Engineer: An arginine stands out in the largely nonpolar site on our target, a phage tail protein.

The target sequence is: MHLSIDSLKEAGAFTGAPIEKEITWKQGDKELTATVYVRPLSYSTAVSDLLAMNGKVDGVAGRIAASIVDEEGKPVFTPADITGEADPGRGALDGNLTIALLTVIAEVNNLGKTTSSAN

The starting minibinder, 71 residues long, is: SEEEELEKLVRILAWILYQIFGQPGNPPEELNEKVIRRAKEVAKKNPGASMNKLLRLLIKAIREVVKEYLQ

Co-folded model of the target and the binder:
Amino acid sequence: MHLSIDSLKEAGAFTGAPIEKEITWKQGDKELTATVYVRPLSYSTAVSDLLAMNGKVDGVAGRIAASIVDEEGKPVFTPADITGEADPGRGALDGNLTIALLTVIAEVNNLGKTTSSAN
Amino acid sequence: SEEEELEKLVRILAWILYQIFGQPGNPPEELNEKVIRRAKEVAKKNPGASMNKLLRLLIKAIREVVKEYLQ
Repeated sequence: MHLSIDSLKEAGAFTGAPIEKEITWKQGDKELTATVYVRPLSYSTAVSDLLAMNGKVDGVAGRIAASIVDEEGKPVFTPADITGEADPGRGALDGNLTIALLTVIAEVNNLGKTTSSAN
Repeated sequence: SEEEELEKLVRILAWILYQIFGQPGNPPEELNEKVIRRAKEVAKKNPGASMNKLLRLLIKAIREVVKEYLQ
């Protein structure tokens, strides 16, 4: 093919739009539900991973921040929002919500399903 | 069950950390078994820990196991 945005799009070379998911988690004695949009792994995720490997950002929080967006594709969280470093008085993101987010991120990416050269 | 939920979470965390160390695809099952064993030890040693505390402890422990495995 001739390399272009259109030919790459038709070949499936782009990750596509964020995927709408519903999540449910327990907070106190309540069960809460929210709609989230999950961006499949891409170049932007790889940049976050490199920062985490060098100790610049929490790697798990970085993965969430790179993956979870709003309807317009804008990140909902920074890594510091998740760890609580952004606002000590507000603290870290709820643990059950964090687990729910990790679960849908894994679901969207089929738990990292890829072709592996290692055997 | 509570054990099944812990193992599911641990497999997700191991997958993320495995990729952060530059490894494509899913962690080998041998690695998953090591991280699950370590995670059960962490949970047993920290009864009553909040979910936030347990997550932080699990991430730290699993990172160490993954890093050692890839050594």

How do they meet?

Analyst: That arginine, target R63, touches binder I16 and hydrogen-bonds to binder Q19. Both sit in helix 1, which supplies most of the interface, with helix 3 adding the rest. All structures and effects on binding here are computed predictions, not measurements.

Engineer: What does L9M/W15Q/I20L do to helix 1? L9 touches target I99, W15 nestles among target L41, I105, A106, N109 and L111, and I20 meets target D49, A52 and G59.

Analyst: The variant ranks lower. M9 keeps its partner, while L20 loses target A52. Q15 hydrogen-bonds to the target's G112 backbone but retains only L111 from the tryptophan's pocket, probably a poor trade.

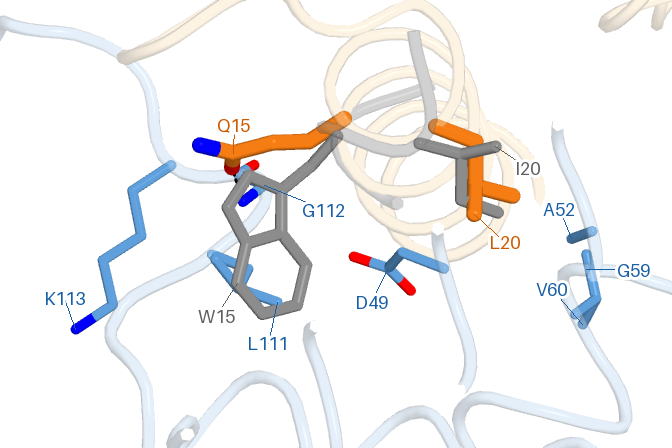
W15Q/I20L near target D49, G59, L111 and G112, with old side chains gray, new ones orange and target residues blue. Here and below, any dashes link polar atoms that lie close in one sampled model; the discussion ignores those that don't recur across predictions.

Engineer: And K8M/I16W/Q19S? K8 grazes target T103, I16 rests against target V60 and R63, and Q19 bonds to that arginine.

Analyst: It is expected to be a much weaker binder. S19 keeps the hydrogen bond, M8 has no lasting contact, and W16 additionally reaches target I64, L102 and I105. The bulky ring may disturb the helix's seating, since binder L13 and I20 both lose contacts.

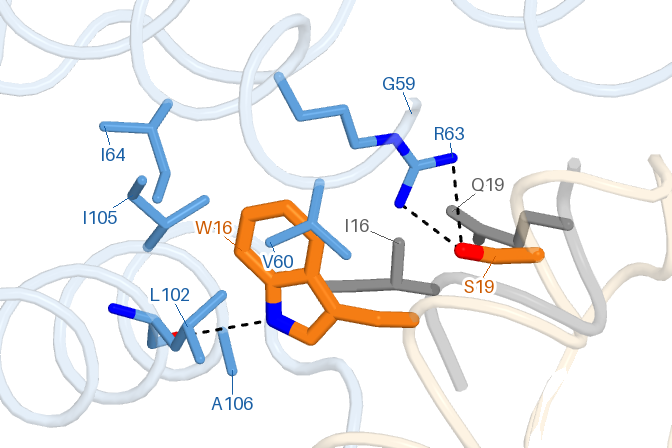
I16W/Q19S beside target V60, R63, I64 and L102.

Engineer: What about W15L/Q19N, shrinking the pocket tryptophan and the glutamine bonded to target R63?

Analyst: Together they are predicted to be harmful. L15 touches only target A106, and N19 hardly reaches the arginine. Both seem too small for their places.

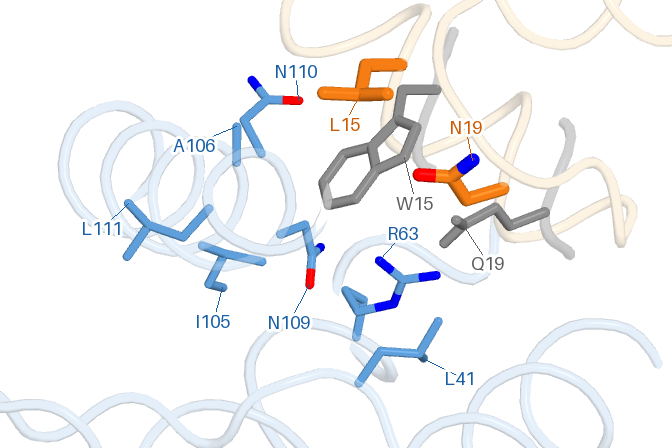
W15L/Q19N with target L41, R63, A106 and L111.

Engineer: L13V/I20L/N52K changes I20 again, along with L13, which touches target V60, and helix 3's N52, which hydrogen-bonds to the target backbone at L93 and G95.

Analyst: This ranks below the start. V13 loses its contact, L20 again misses target A52, and K52 lies against target A92 without the backbone bonds. Any of these losses could contribute.

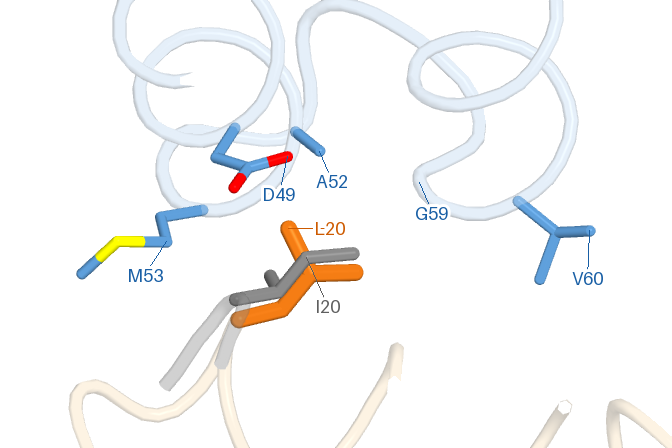
I20L near target D49, A52 and G59.

Engineer: How does L9M/L13A fare? Those leucines lean on target I99 and V60, respectively.

Analyst: It ranks far lower. Both replacements only brush the target. Contacts appear elsewhere, including binder F21 against target M53, but apparently cannot replace the leucines' nonpolar packing.

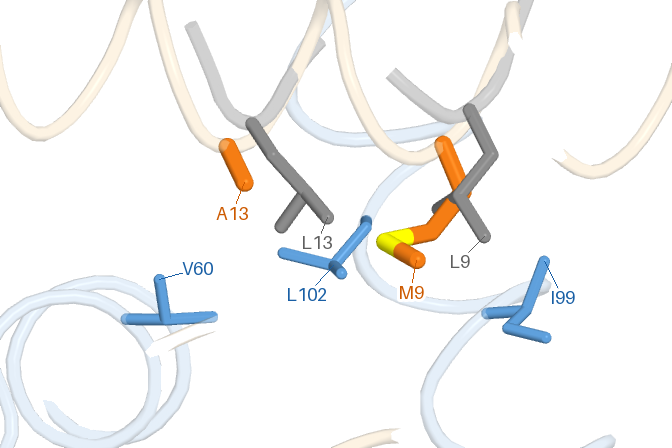
L9M/L13A with target V60, I99 and L102.

Engineer: And L17Y/E33Q, in helices 1 and 2? Neither original residue has a stable target contact.

Analyst: The pair is predicted to be helpful, and this becomes the working design. Y17 lies against target G59 and V60, while Q33 stays off the interface. Glycine's lack of a side chain may leave room for the ring, offsetting contacts lost by binder L13 and N52.

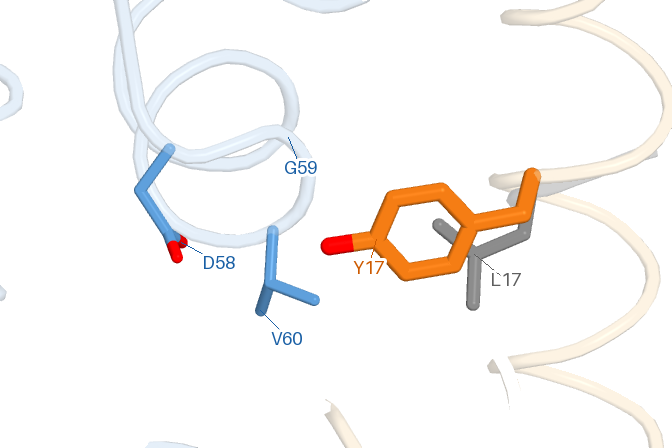
L17Y beside target D58, G59 and V60.

Engineer: From there, what does I12Q/F21D do? In helix 1, I12 sits against target L102, A106 and L111, and F21 skims target M53.

Analyst: It is predicted to be very damaging. Q12 keeps those neighbours and bonds to the target's T103 backbone, but D21 loses contact and binder Y17 leaves target G59. Burying a polar amide among nonpolar groups may cost more than the bond returns.

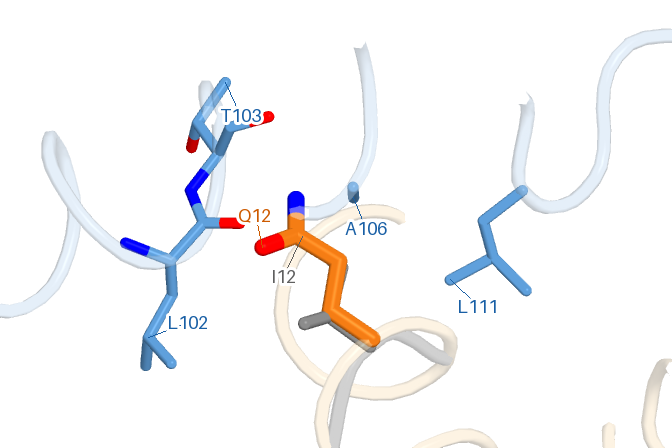
I12Q among target L102, T103, A106 and L111.

Engineer: Suppose the same two positions stay nonpolar, with I12M/F21L?

Analyst: That ranks lower than the working design. M12 keeps the isoleucine's partners and adds target T103, while L21 still skims target M53. The contacts don't explain the drop.

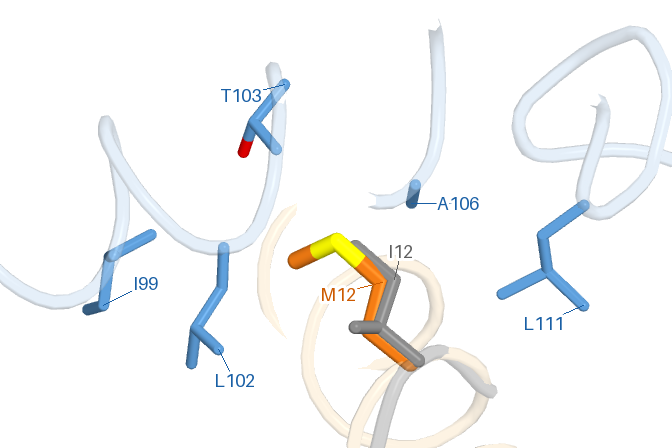
I12M among target L102, T103, A106 and L111.

Engineer: Consider L9A/I20S/M51S. L9 and helix 3's M51 share target I99, M51 also meets target G95, and I20 now covers target D49, A52, M53 and G59.

Analyst: A far weaker binder is expected. All three small replacements make only glancing contact, which probably strips away nonpolar packing in two separate patches.

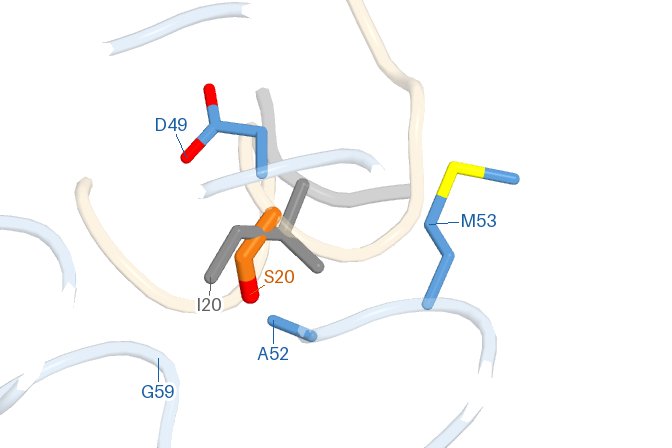
I20S near target D49, A52, M53 and G59.

Engineer: What of I20V/N26L/I59K? Besides I20 in that patch, it changes loop residue N26, against target L111, and helix 3's I59, against target V60.

Analyst: It is predicted to be tolerated, ranking about level, and is not carried forward. V20 and binder Y17 lose target G59, L26 and K59 keep their partners, and K59 adds a salt bridge to target D58. Gains and losses may cancel.

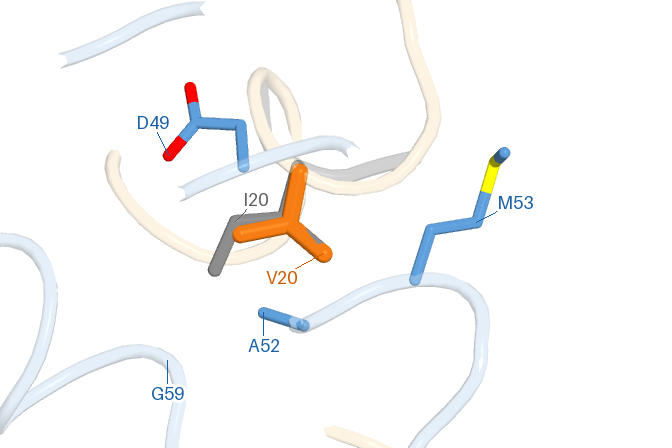
I20V near target D49, A52, M53 and G59.

Engineer: And W15Y/I16E/I59F? W15 fills its pocket, I16 touches target R63, and I59 touches target V60.

Analyst: The variant ranks far lower. It has no reliable predicted placement on the target, so its contacts cannot be read. A smaller ring and a partly buried charge are plausible liabilities.

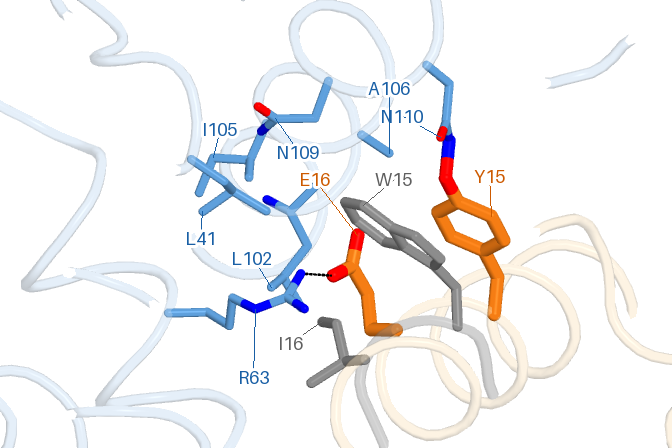
W15Y/I16E with target L41, R63, I105 and A106.

Engineer: Y17E/M51F replaces the tyrosine on target G59 and V60 and the methionine on target G95 and I99. What follows?

Analyst: The combination is predicted to be very harmful. F51 keeps both partners and adds target N96, but E17 merely grazes target V60. Losing the tyrosine's packing seems the likelier cause.

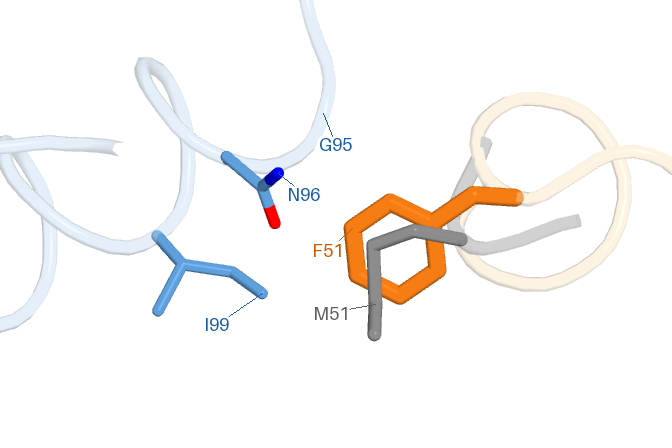
M51F beside target G95, N96 and I99.

Engineer: How about V35A/I62T, in helices 2 and 3? Neither residue consistently touches the target.

Analyst: It ranks higher, and both mutations enter the working design. The new residues also stay off the target, so the contacts offer no explanation.

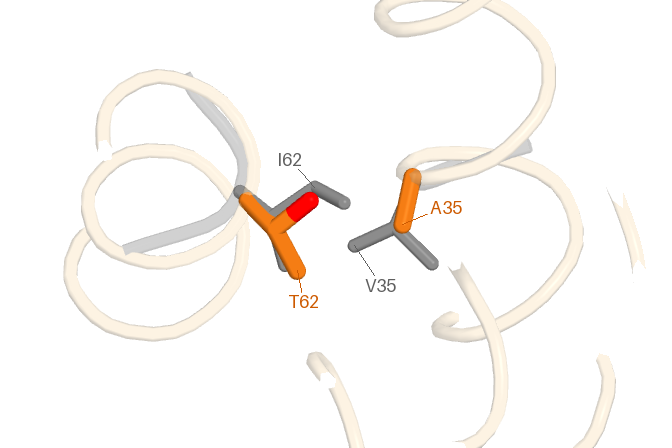
V35A/I62T, with no target residue close enough to draw.

Engineer: And P24T/N26E/E30D? Loop residue N26 touches target L111, while P24 in the loop and E30 in helix 2 have no lasting target partner.

Analyst: This is expected to be a stronger binder, and all three are carried forward. E26 keeps target L111 and hydrogen-bonds to the target's G112 backbone, while T24 and D30 remain off the interface. A carboxylate is a good acceptor for a backbone NH and may anchor the loop, though its effect isn't isolated.

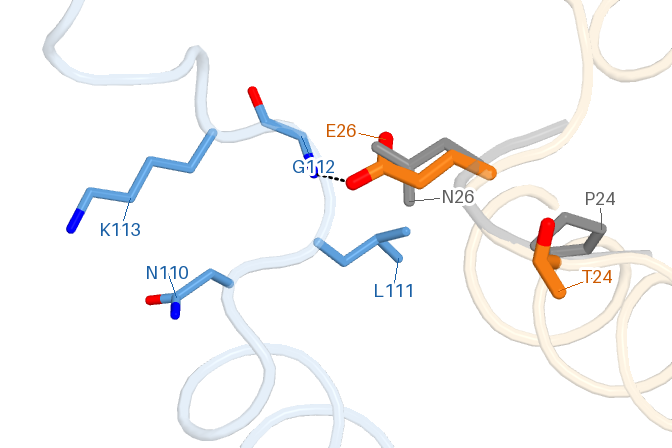
P24T/N26E near target L111, G112 and K113.

Engineer: T24P/E26N/E64K restores the original loop and reverses a charge in helix 3. Of the three, only E26 contacts the target, at L111 and G112.

Analyst: That ranks lower. N26 still touches target L111 but bonds to the backbone of target K113 instead, and P24 and K64 make no stable contact. The glutamate's bond may suit this loop better.

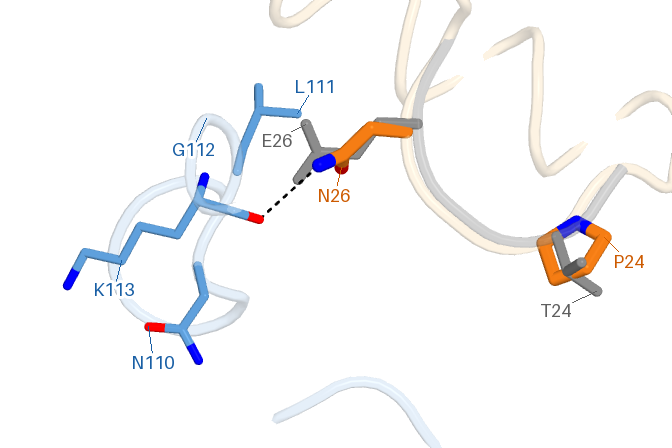
T24P/E26N near target L111, G112 and K113.

Engineer: What does Y17W/L55M do? Y17 covers target G59 and V60, and helix 3's L55 rests on target G95, T98 and I99.

Analyst: It is predicted to be severely damaging. W17 keeps both partners, and M55 loses only target G95. Side-chain shape may matter, but the contacts hardly account for so large a fall.

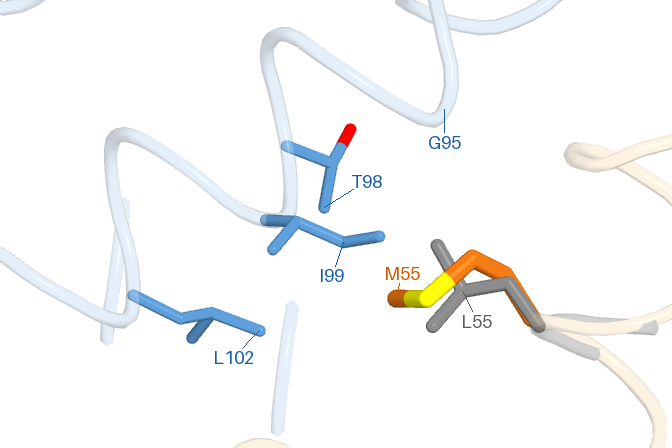
L55M beside target G95, T98 and I99.

Engineer: And Y17E/L55H, facing those same two patches?

Analyst: The prediction is a much weaker binder. E17 has no stable contact, H55 keeps only target I99, and binder M51 slips off target G95. Polar groups probably suit both surfaces poorly.

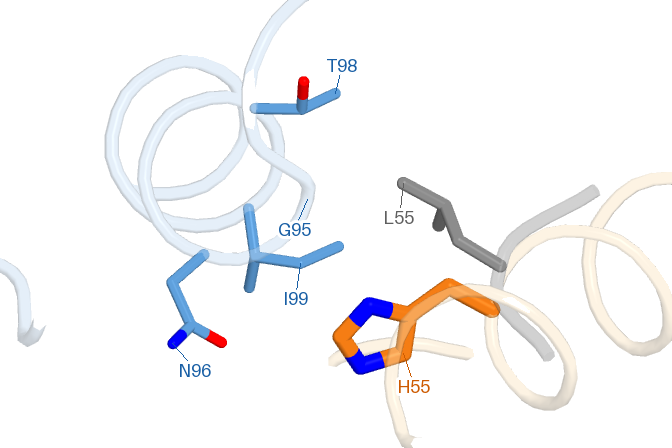
L55H beside target G95, T98 and I99.

Engineer: What about I16M/L55G, changing that leucine and the isoleucine against target R63?

Analyst: It ranks lower. M16 adds target V60, but G55 loses contact, and binder Y17 and M51 each lose a partner. Removing the leucine likely leaves a gap.

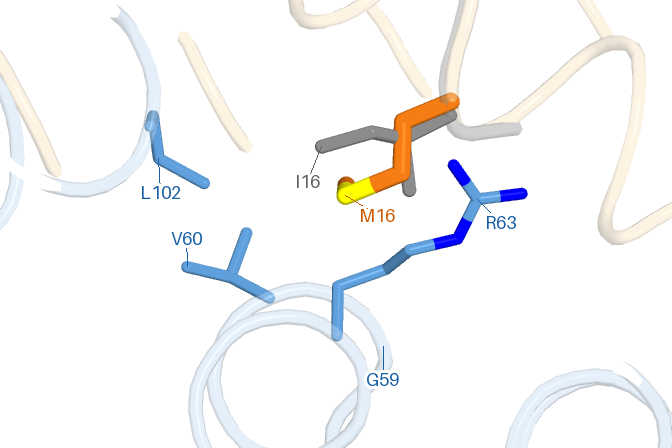
I16M with target V60 and R63.

Engineer: And Y17F/E26N? The tyrosine meets target G59 and V60, and the glutamate meets target L111 and G112.

Analyst: The pair is predicted to be harmful. F17 keeps only target V60, and N26 just brushes the target loop. The hydroxyl, the carboxylate or both may matter.

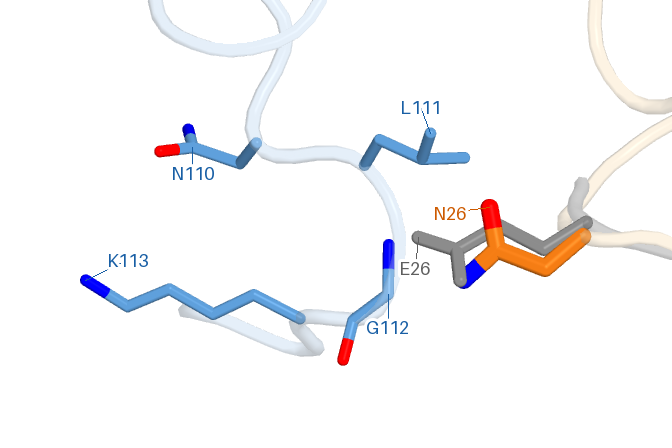
E26N near target L111, G112 and K113.

Engineer: Which design comes out best overall?

Analyst: The working design carrying L17Y/P24T/N26E/E30D/E33Q/V35A/I62T. It ranks far higher than the start, and its interface is predicted with confidence.

Its sequence is: SEEEELEKLVRILAWIYYQIFGQTGEPPEDLNQKAIRRAKEVAKKNPGASMNKLLRLLIKATREVVKEYLQ

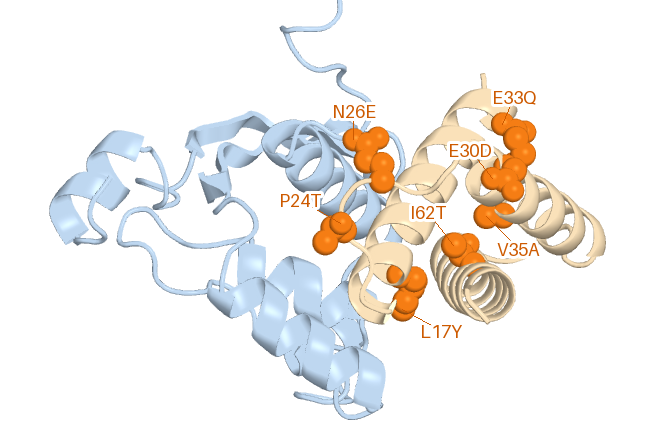
The final complex, with the target pale blue, the binder pale orange and side chains that differ from the start as orange spheres.

Engineer: So what does this target want from a binder?

Analyst: The mutations came in groups, so preferences at single positions are inferences. In helix 1, the predictions favor a closely fitted nonpolar face: L9 on target I99, I12 against target L102 and A106, W15 filling the pocket around target L41 and I105, and a branched residue like I20 over target A52. Binder Y17 extends that face across target G59 and V60, while I16 and Q19 engage target R63.

In helix 3, they favor nonpolar M51 and L55 over target G95 and I99, whereas binder position 59 may accept lysine. Polar side chains fit where they can reach the target backbone, as binder E26 does at G112 and binder N52 at G95. The predictions argue against shrinking the nonpolar anchors, putting glutamine at binder position 12 or glutamate at 16 or 17, and enlarging 16 or 17 to tryptophan, even when contacts are gained.